Designing a minibinder against a stress-response A/B barrel protein

The target is the stress-response A/B barrel domain-containing protein from Mesangiospermae.

Target sequence: MEEAKGPVKHVLLAKFKDDVSPEKIKELINGYANLVNLIEPMKAFHWGTDVSIENLHKGFTHIFESTFESKEAVAEYIAHPVHVEFANLVDV

Starting binder sequence: GTIIDIWPYGNTATATIIEDGKKTTYPIRIEDEDEDDSEETMRRYLRAFIYIAKLIKDDEEKNGKYDENEIKKKVKKYLSGKKTLIIEKLN

Co-folded model of the target and the binder:
């Protein structure tokens, strides 16, 4: 029997507004990556600008992937004050 | 900006589209019991979930709705064999 409750992944795709500067995007990426250091349930973070997902119109430019140990870890992450504060910053 | 937030879990995922404070959540299920733990299989499912979410977002923005049958056709190329896709809207 396979272990159905292995690590949980999270993927976030972002389409930034045209007026968001490259410097602001870099700050956001660095802040997001730093969550791994601040939020213990978050075990890994990777990002990229892979836009090879089919020929859709101009859209999303960034993909973010996070890894958590369990569903409980995800719940802790979502409610974590550091995550909540970061999410508010990203949400304009 | 627009965010697509995906929580994959095996052959299912929850996709949430967030734009201007509005959140719409779509549970997605691929009916396929071919669950090996290989990185390749998980990446294939993940790419499918991402593609589905983008298609839903684009169709909703353009037409106010999405066509599940057309999405199924496009997604098939990311999935080997005969697989069925189920998309539900939770609003």
């Amino acid at each position: 029997m396979e272990e159905a409750k292995g690590p949980v992944k999270h993927v976030l795709l972002a389409k930034f507004k045209d007026d968001v500067s490259p410097e602001k995007i870099k700050e956001l990426i660095n802040g997001y990556a730093n969550l791994v250091n601040l939020i213990e349930p978050m075990k890994a973070f990777h990002w990229g600008t892979d836009v090879s997902i089919e020929n859709l119109h101009k859209g999303f430019t960034h993909i973010f992937e996070s890894t958590f140990e369990s569903k409980e870890a995800v719940a802790e992450y979502i409610a974590h004050p550091v995550h909540v504060e970061f999410a508010n910053l990203v949400d304009v | 900006g627009t965010i697509i937030d995906i929580w994959p879990y095996g052959n299912t995922a929850t996709a949430t589209i967030i734009e201007d404070g509005k959140k719409t959540t779509y549970p997605i299920r691929i009916e396929d019991e071919d669950e090996d733990d290989s990185e390749e299989t998980m990446r294939r499912y993940l790419r499918a979930f991402i593609y589905i979410a983008k298609l839903i977002k684009d169709d909703e923005e353009k037409n106010g709705k999405y066509d599940e049958n057309e999405i199924k056709k496009k997604v098939k190329k990311y999935l080997s064999g005969k697989k069925t896709l189920i998309i539900e809207k939770l609003n």

All structures and binding outcomes here are computed predictions, not measurements.

1. Problem: What does I6Q, in the binder's first strand, do to the starting design? Solution: Predicted affinity is much lower. I6 makes a backbone hydrogen bond with target V11 and rests against it, whereas the variant has no reliable bound structure. A polar amide probably suits this hydrophobic contact poorly.

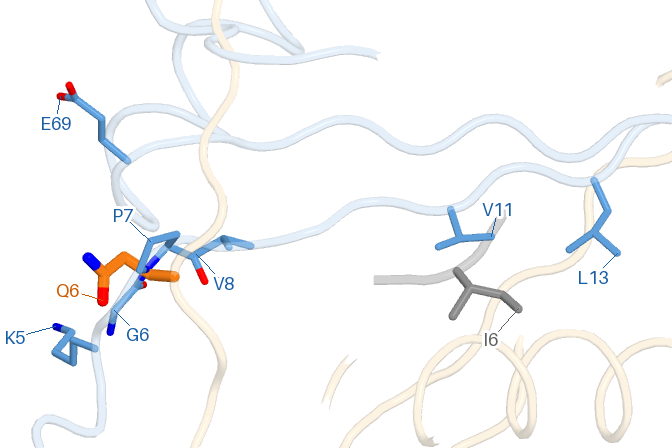
I6Q overlaid on the baseline pose, with the old side chain gray, the new one orange and target residues, including V11 and L13, blue. Throughout, dashed lines are the polar contacts of just the one model drawn; the text goes by what most predictions agree on, which may be fewer bonds.

2. Problem: How does D5L, in the same strand, fare? Solution: It is predicted to impair binding. D5 touches and hydrogen-bonds to target H10. Leucine trades that for contact with target L12, which apparently does not compensate.

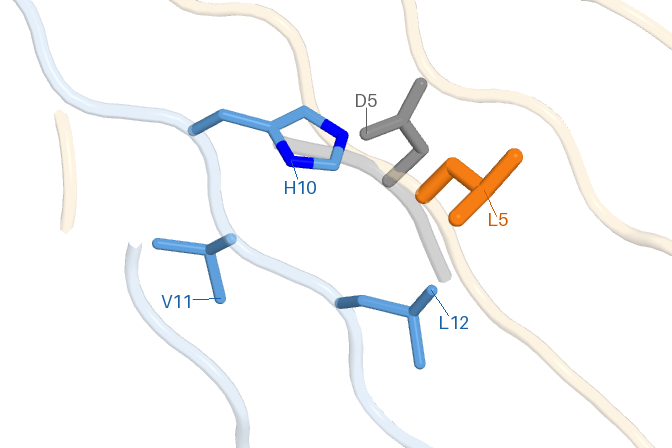
D5L with target H10, V11 and L12.

3. Problem: What follows from I50H in the binder's first helix? Solution: The variant is a far poorer predicted binder. I50 nestles against target V11, L13 and I53, a nonpolar patch that likely disfavors histidine's polar ring. No convincing complex emerges.

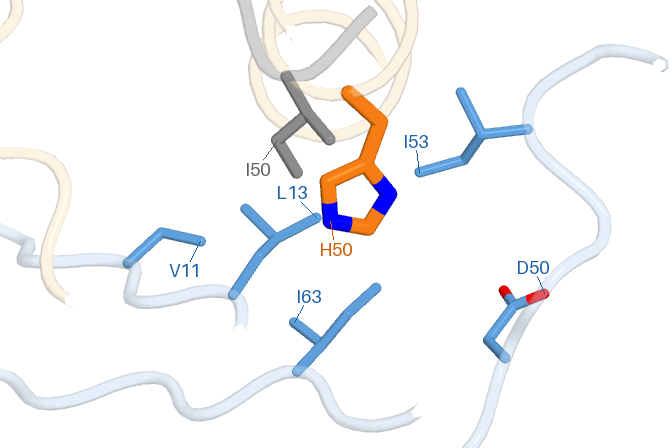
I50H overlaid on the baseline pose, near target V11, L13 and I53.

4. Problem: What if the first strand takes both I3W and W7V? Solution: Predicted affinity is far lower. I3 touches target L12 and V90, while W7 lies against target H10, F68, V74 and I78. The variant cannot be placed reliably; crowding at position 3, lost packing at position 7, or both could be responsible.

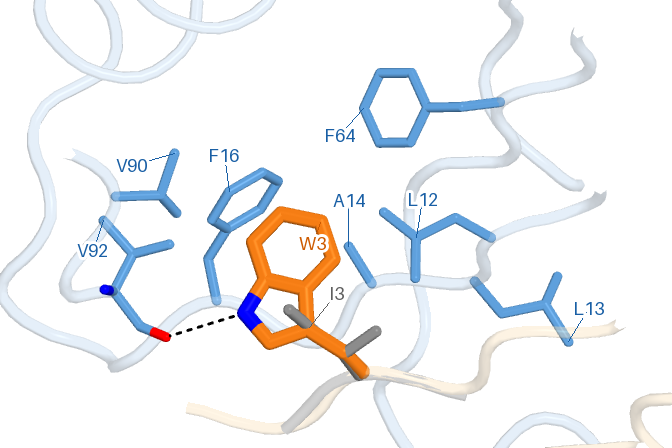
I3W with target L12, V90 and V92.

5. Problem: How does the strand replacement I4T compare with the baseline? Solution: It is predicted to impair binding severely. I4 pairs with the backbone of target L13 and packs against L13 and F60. Smaller, polar threonine probably covers that surface poorly, and the bound arrangement becomes uncertain.

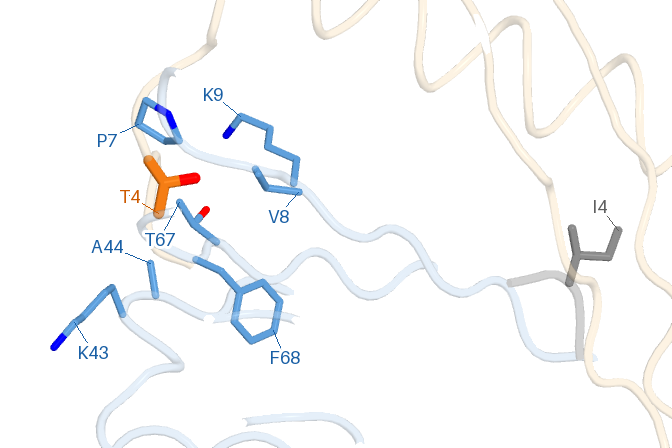
I4T overlaid on the baseline pose, with target residues including P7, V8, K9 and F68.

6. Problem: What does I6A do in the same strand? Solution: This is a much poorer predicted binder, with no dependable pose. Alanine offers target V11 only a methyl group. Together with I6Q, this suggests that the position needs both bulk and hydrophobicity.

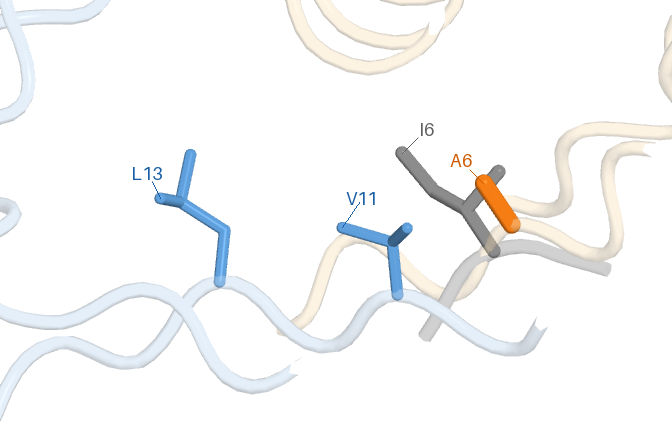
I6A with target V11 and L13.

7. Problem: What is the effect of K57Y in the first helix? Solution: Predicted affinity is higher, and the variant becomes the baseline. K57 puts a positive charge near target K15. Tyrosine instead hydrogen-bonds to K15 and leans on target F60, plausibly turning repulsion into attraction. Binder G1 also gains a backbone hydrogen bond with target V92.

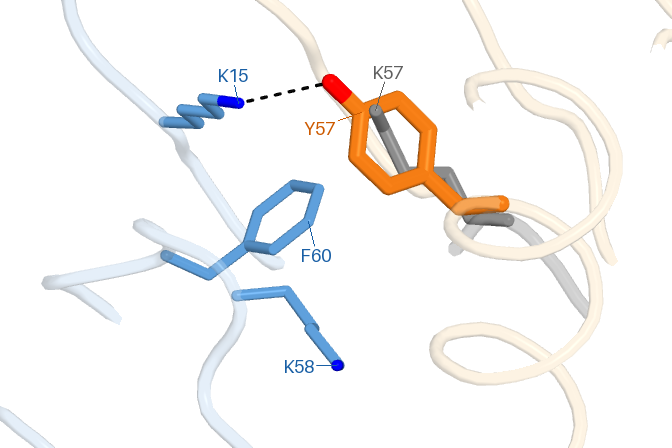
K57Y with target K15, K58 and F60.

8. Problem: How does Y9I, in the first strand, fare? Solution: Predicted affinity is about the same, so Y9 stays. Tyrosine rests against target K71, which isoleucine only grazes, suggesting that this contact contributes little.

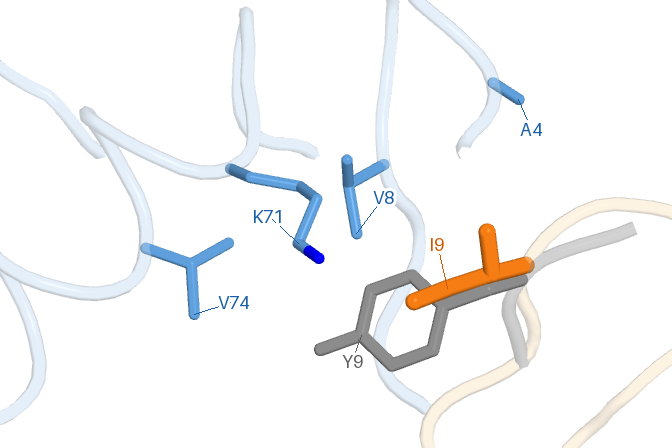
Y9I with target V8, K71 and V74.

9. Problem: What happens with I4W in that strand? Solution: It is predicted to impair binding. Tryptophan keeps the backbone bond to target L13 and the contacts with L13 and F60, but the binder shifts. The larger ring may fit only at a cost to the overall alignment.

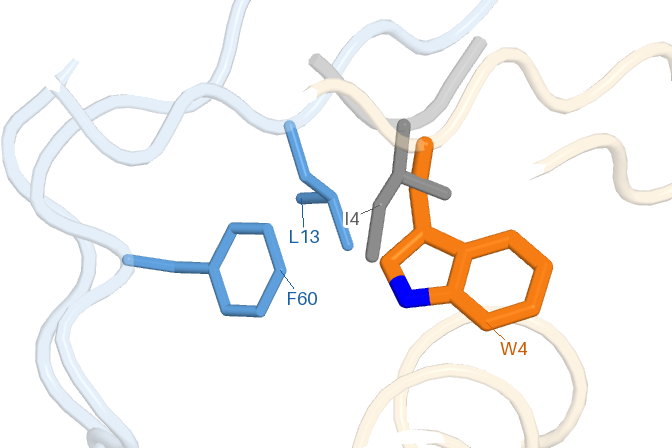
I4W with target L13 and F60.

10. Problem: What do D5Y in the strand and Y57Q in the helix do together? Solution: Predicted affinity is lower. Y5 gives up the hydrogen bond to target H10 but lies against H10 and L12. Q57 retains the bond to target K15 and contact with F60, which binder K54 now also touches. These contacts do not clearly explain the decline, and neither replacement is tested alone.

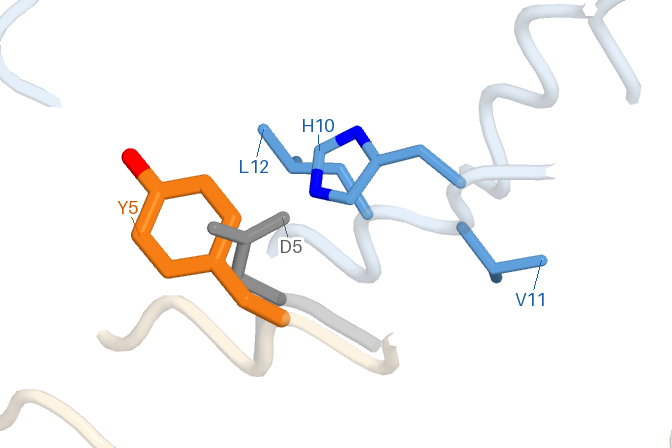
D5Y with target H10, V11 and L12.

11. Problem: How does the first helix respond to K54L with E61L? Solution: The pair gives a far poorer predicted binder, with no trustworthy complex. In the baseline, K54 touches target L13, L56 and H57 and hydrogen-bonds to the backbones of target V51 and L56, while E61 has no consistent target partner. Losing those bonds or placing leucine at a possibly exposed site could matter, but the effects cannot be separated.

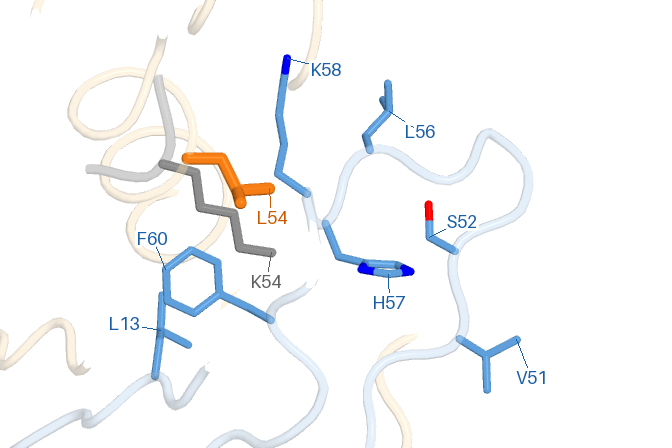
K54L with target L13, V51, L56 and H57.

12. Problem: What comes of W7D in the strand with I50K in the helix? Solution: Predicted affinity is much lower, and the binder's placement is unreliable. W7 covers target H10, F68, V74 and I78, and I50 meets target V11 and L13. Both replacements bring charge to largely nonpolar surfaces, where burying it is probably costly.

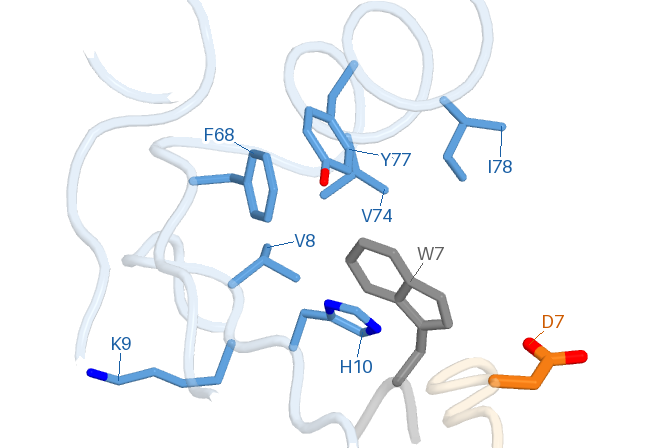
W7D overlaid on the baseline pose, near target H10, F68, V74 and I78.

13. Problem: What does P8A do in the first strand? Solution: It is predicted to improve binding and joins K57Y in the baseline. Proline only rests against target K9, whereas alanine forms a backbone hydrogen bond with it. Alanine has the backbone NH that proline lacks, which likely extends the strand pairing. Binder L46 also gains contact with K9.

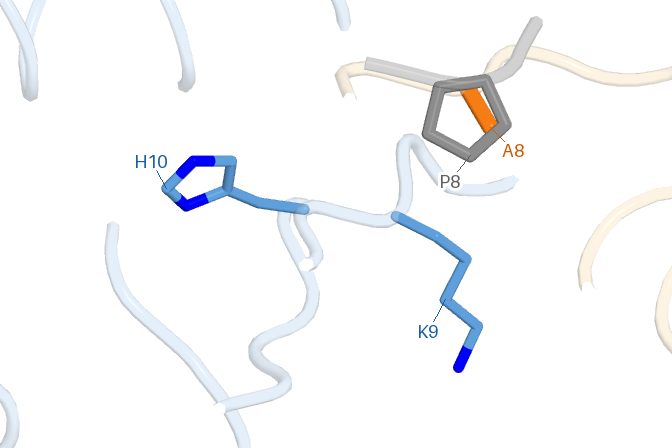
P8A with target K9 and H10.

14. Problem: How does the charge reversal D58K, in the first helix, fare? Solution: Predicted affinity is essentially unchanged, and D58 stays. Its salt bridge with target K58 gives way to lysine contact with target L56. Binder W7, I50 and Y51 lose contact with target I78, I53 and E54, respectively. The salt bridge appears dispensable, though the contacts do not explain why these losses cost so little.

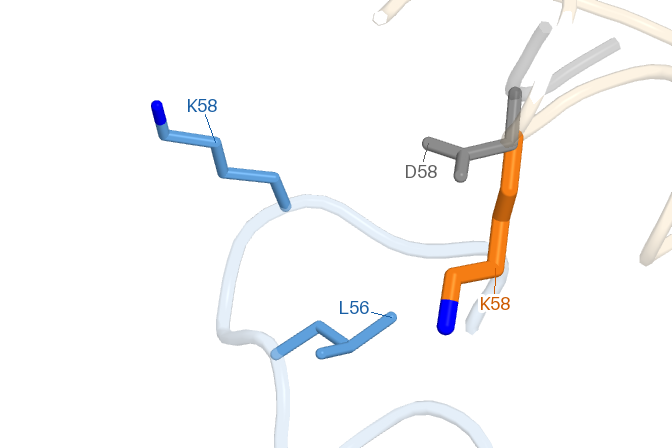
D58K with target L56 and K58.

15. Problem: What if D5Y in the strand is paired with K54L in the helix? Solution: The variant is a better predicted binder, and both replacements enter the baseline. Y5 loses the hydrogen bond to target H10 but spans H10 and L12. L54 gives up lysine's bonds to the target backbone, keeps contact with L13 and L56, and adds F60. Elsewhere, binder Y57 reaches target K58, I6 loses its packing against target V11, and binder K77 loses its salt bridge to target E54. Added nonpolar contact may outweigh the losses. Both replacements also appear in poorer pairs, so context seems important and neither earns sole credit.

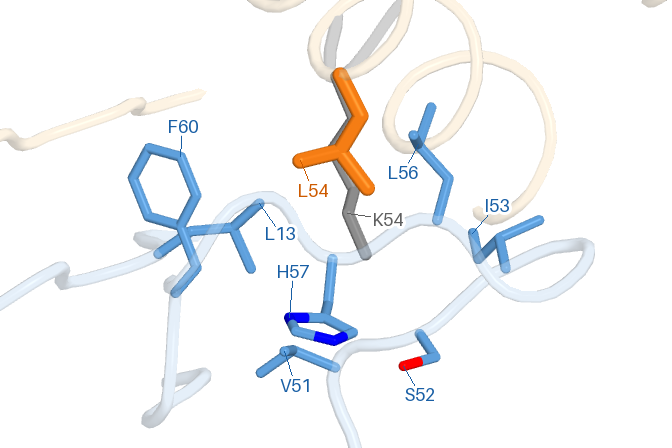
K54L with target L13, V51, L56 and F60.

16. Problem: What is the effect of L55M in the first helix? Solution: It is a comparable predicted binder, so L55 remains. Either hydrophobic side chain lies against target L56, apparently equally well. A new contact between binder Y9 and target K5 brings no evident advantage.

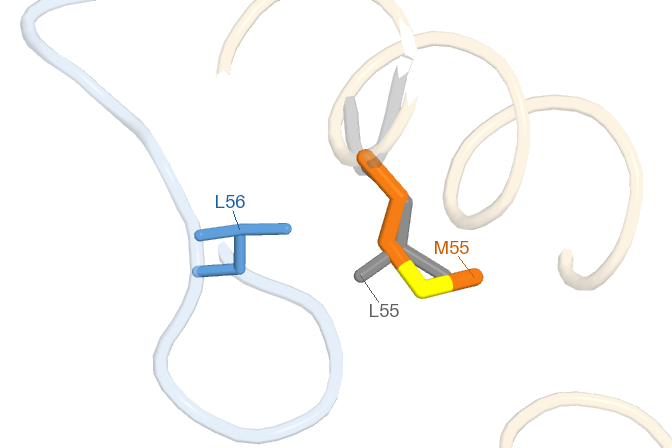
L55M with target L56.

17. Problem: How does R47P, in the same helix, fare? Solution: Predicted affinity holds about level, and R47 is kept. Both residues only brush target I53. Binder D37 gains a backbone bond with target G6, and binder E39 and M42 reach target P7 and K9, while binder Y78 leaves I53. Proline often disturbs helices, but here the gains and losses may balance.

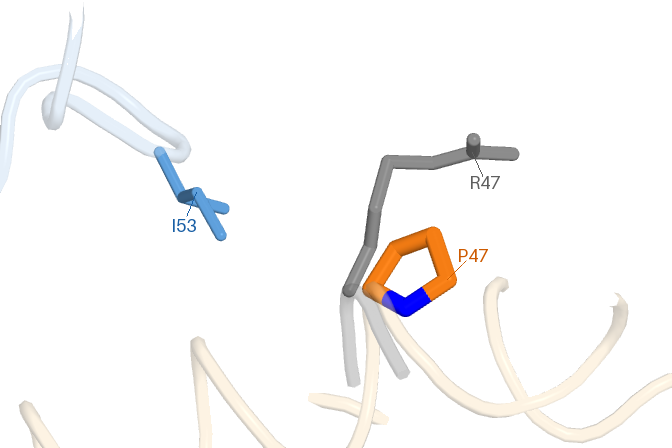
R47P with target I53.

The best design is variant 15, which carries D5Y, P8A, K54L and K57Y and has far higher predicted affinity than the start.

Final sequence: GTIIYIWAYGNTATATIIEDGKKTTYPIRIEDEDEDDSEETMRRYLRAFIYIALLIYDDEEKNGKYDENEIKKKVKKYLSGKKTLIIEKLN

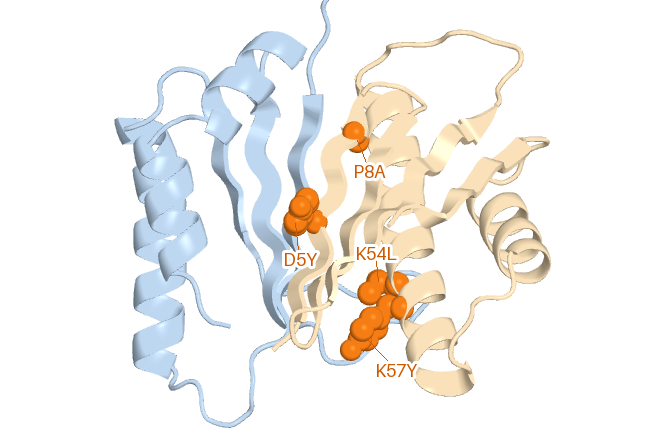
The final complex, with the target pale blue, the binder pale orange and side chains that differ from the start as orange spheres.

The predictions favor a binder strand whose positions 2, 4, 6 and 8 pair with the backbone of target K15, L13, V11 and K9. They prefer isoleucine at binder positions 4 and 6, and alanine, with its free backbone NH, over proline at 8. Binder W7 spreads a large aromatic ring across the patch around target F68 and V74, though it is never replaced alone.

On the binder helix, the predictions favor hydrophobic I50 against target V11 and I53, and an uncharged, hydrogen-bonding tyrosine at 57 beside target K15 and F60. Binder Y5 and L54 are favored as a pair, covering target H10, L12, L13, L56 and F60. Binder positions 9, 47, 55 and 58 tolerate the replacements tried. The predictions argue against polar side chains at 4, 6 and 50, too much bulk at 4 or too little at 6, leucine at 5, and positive charge next to target K15.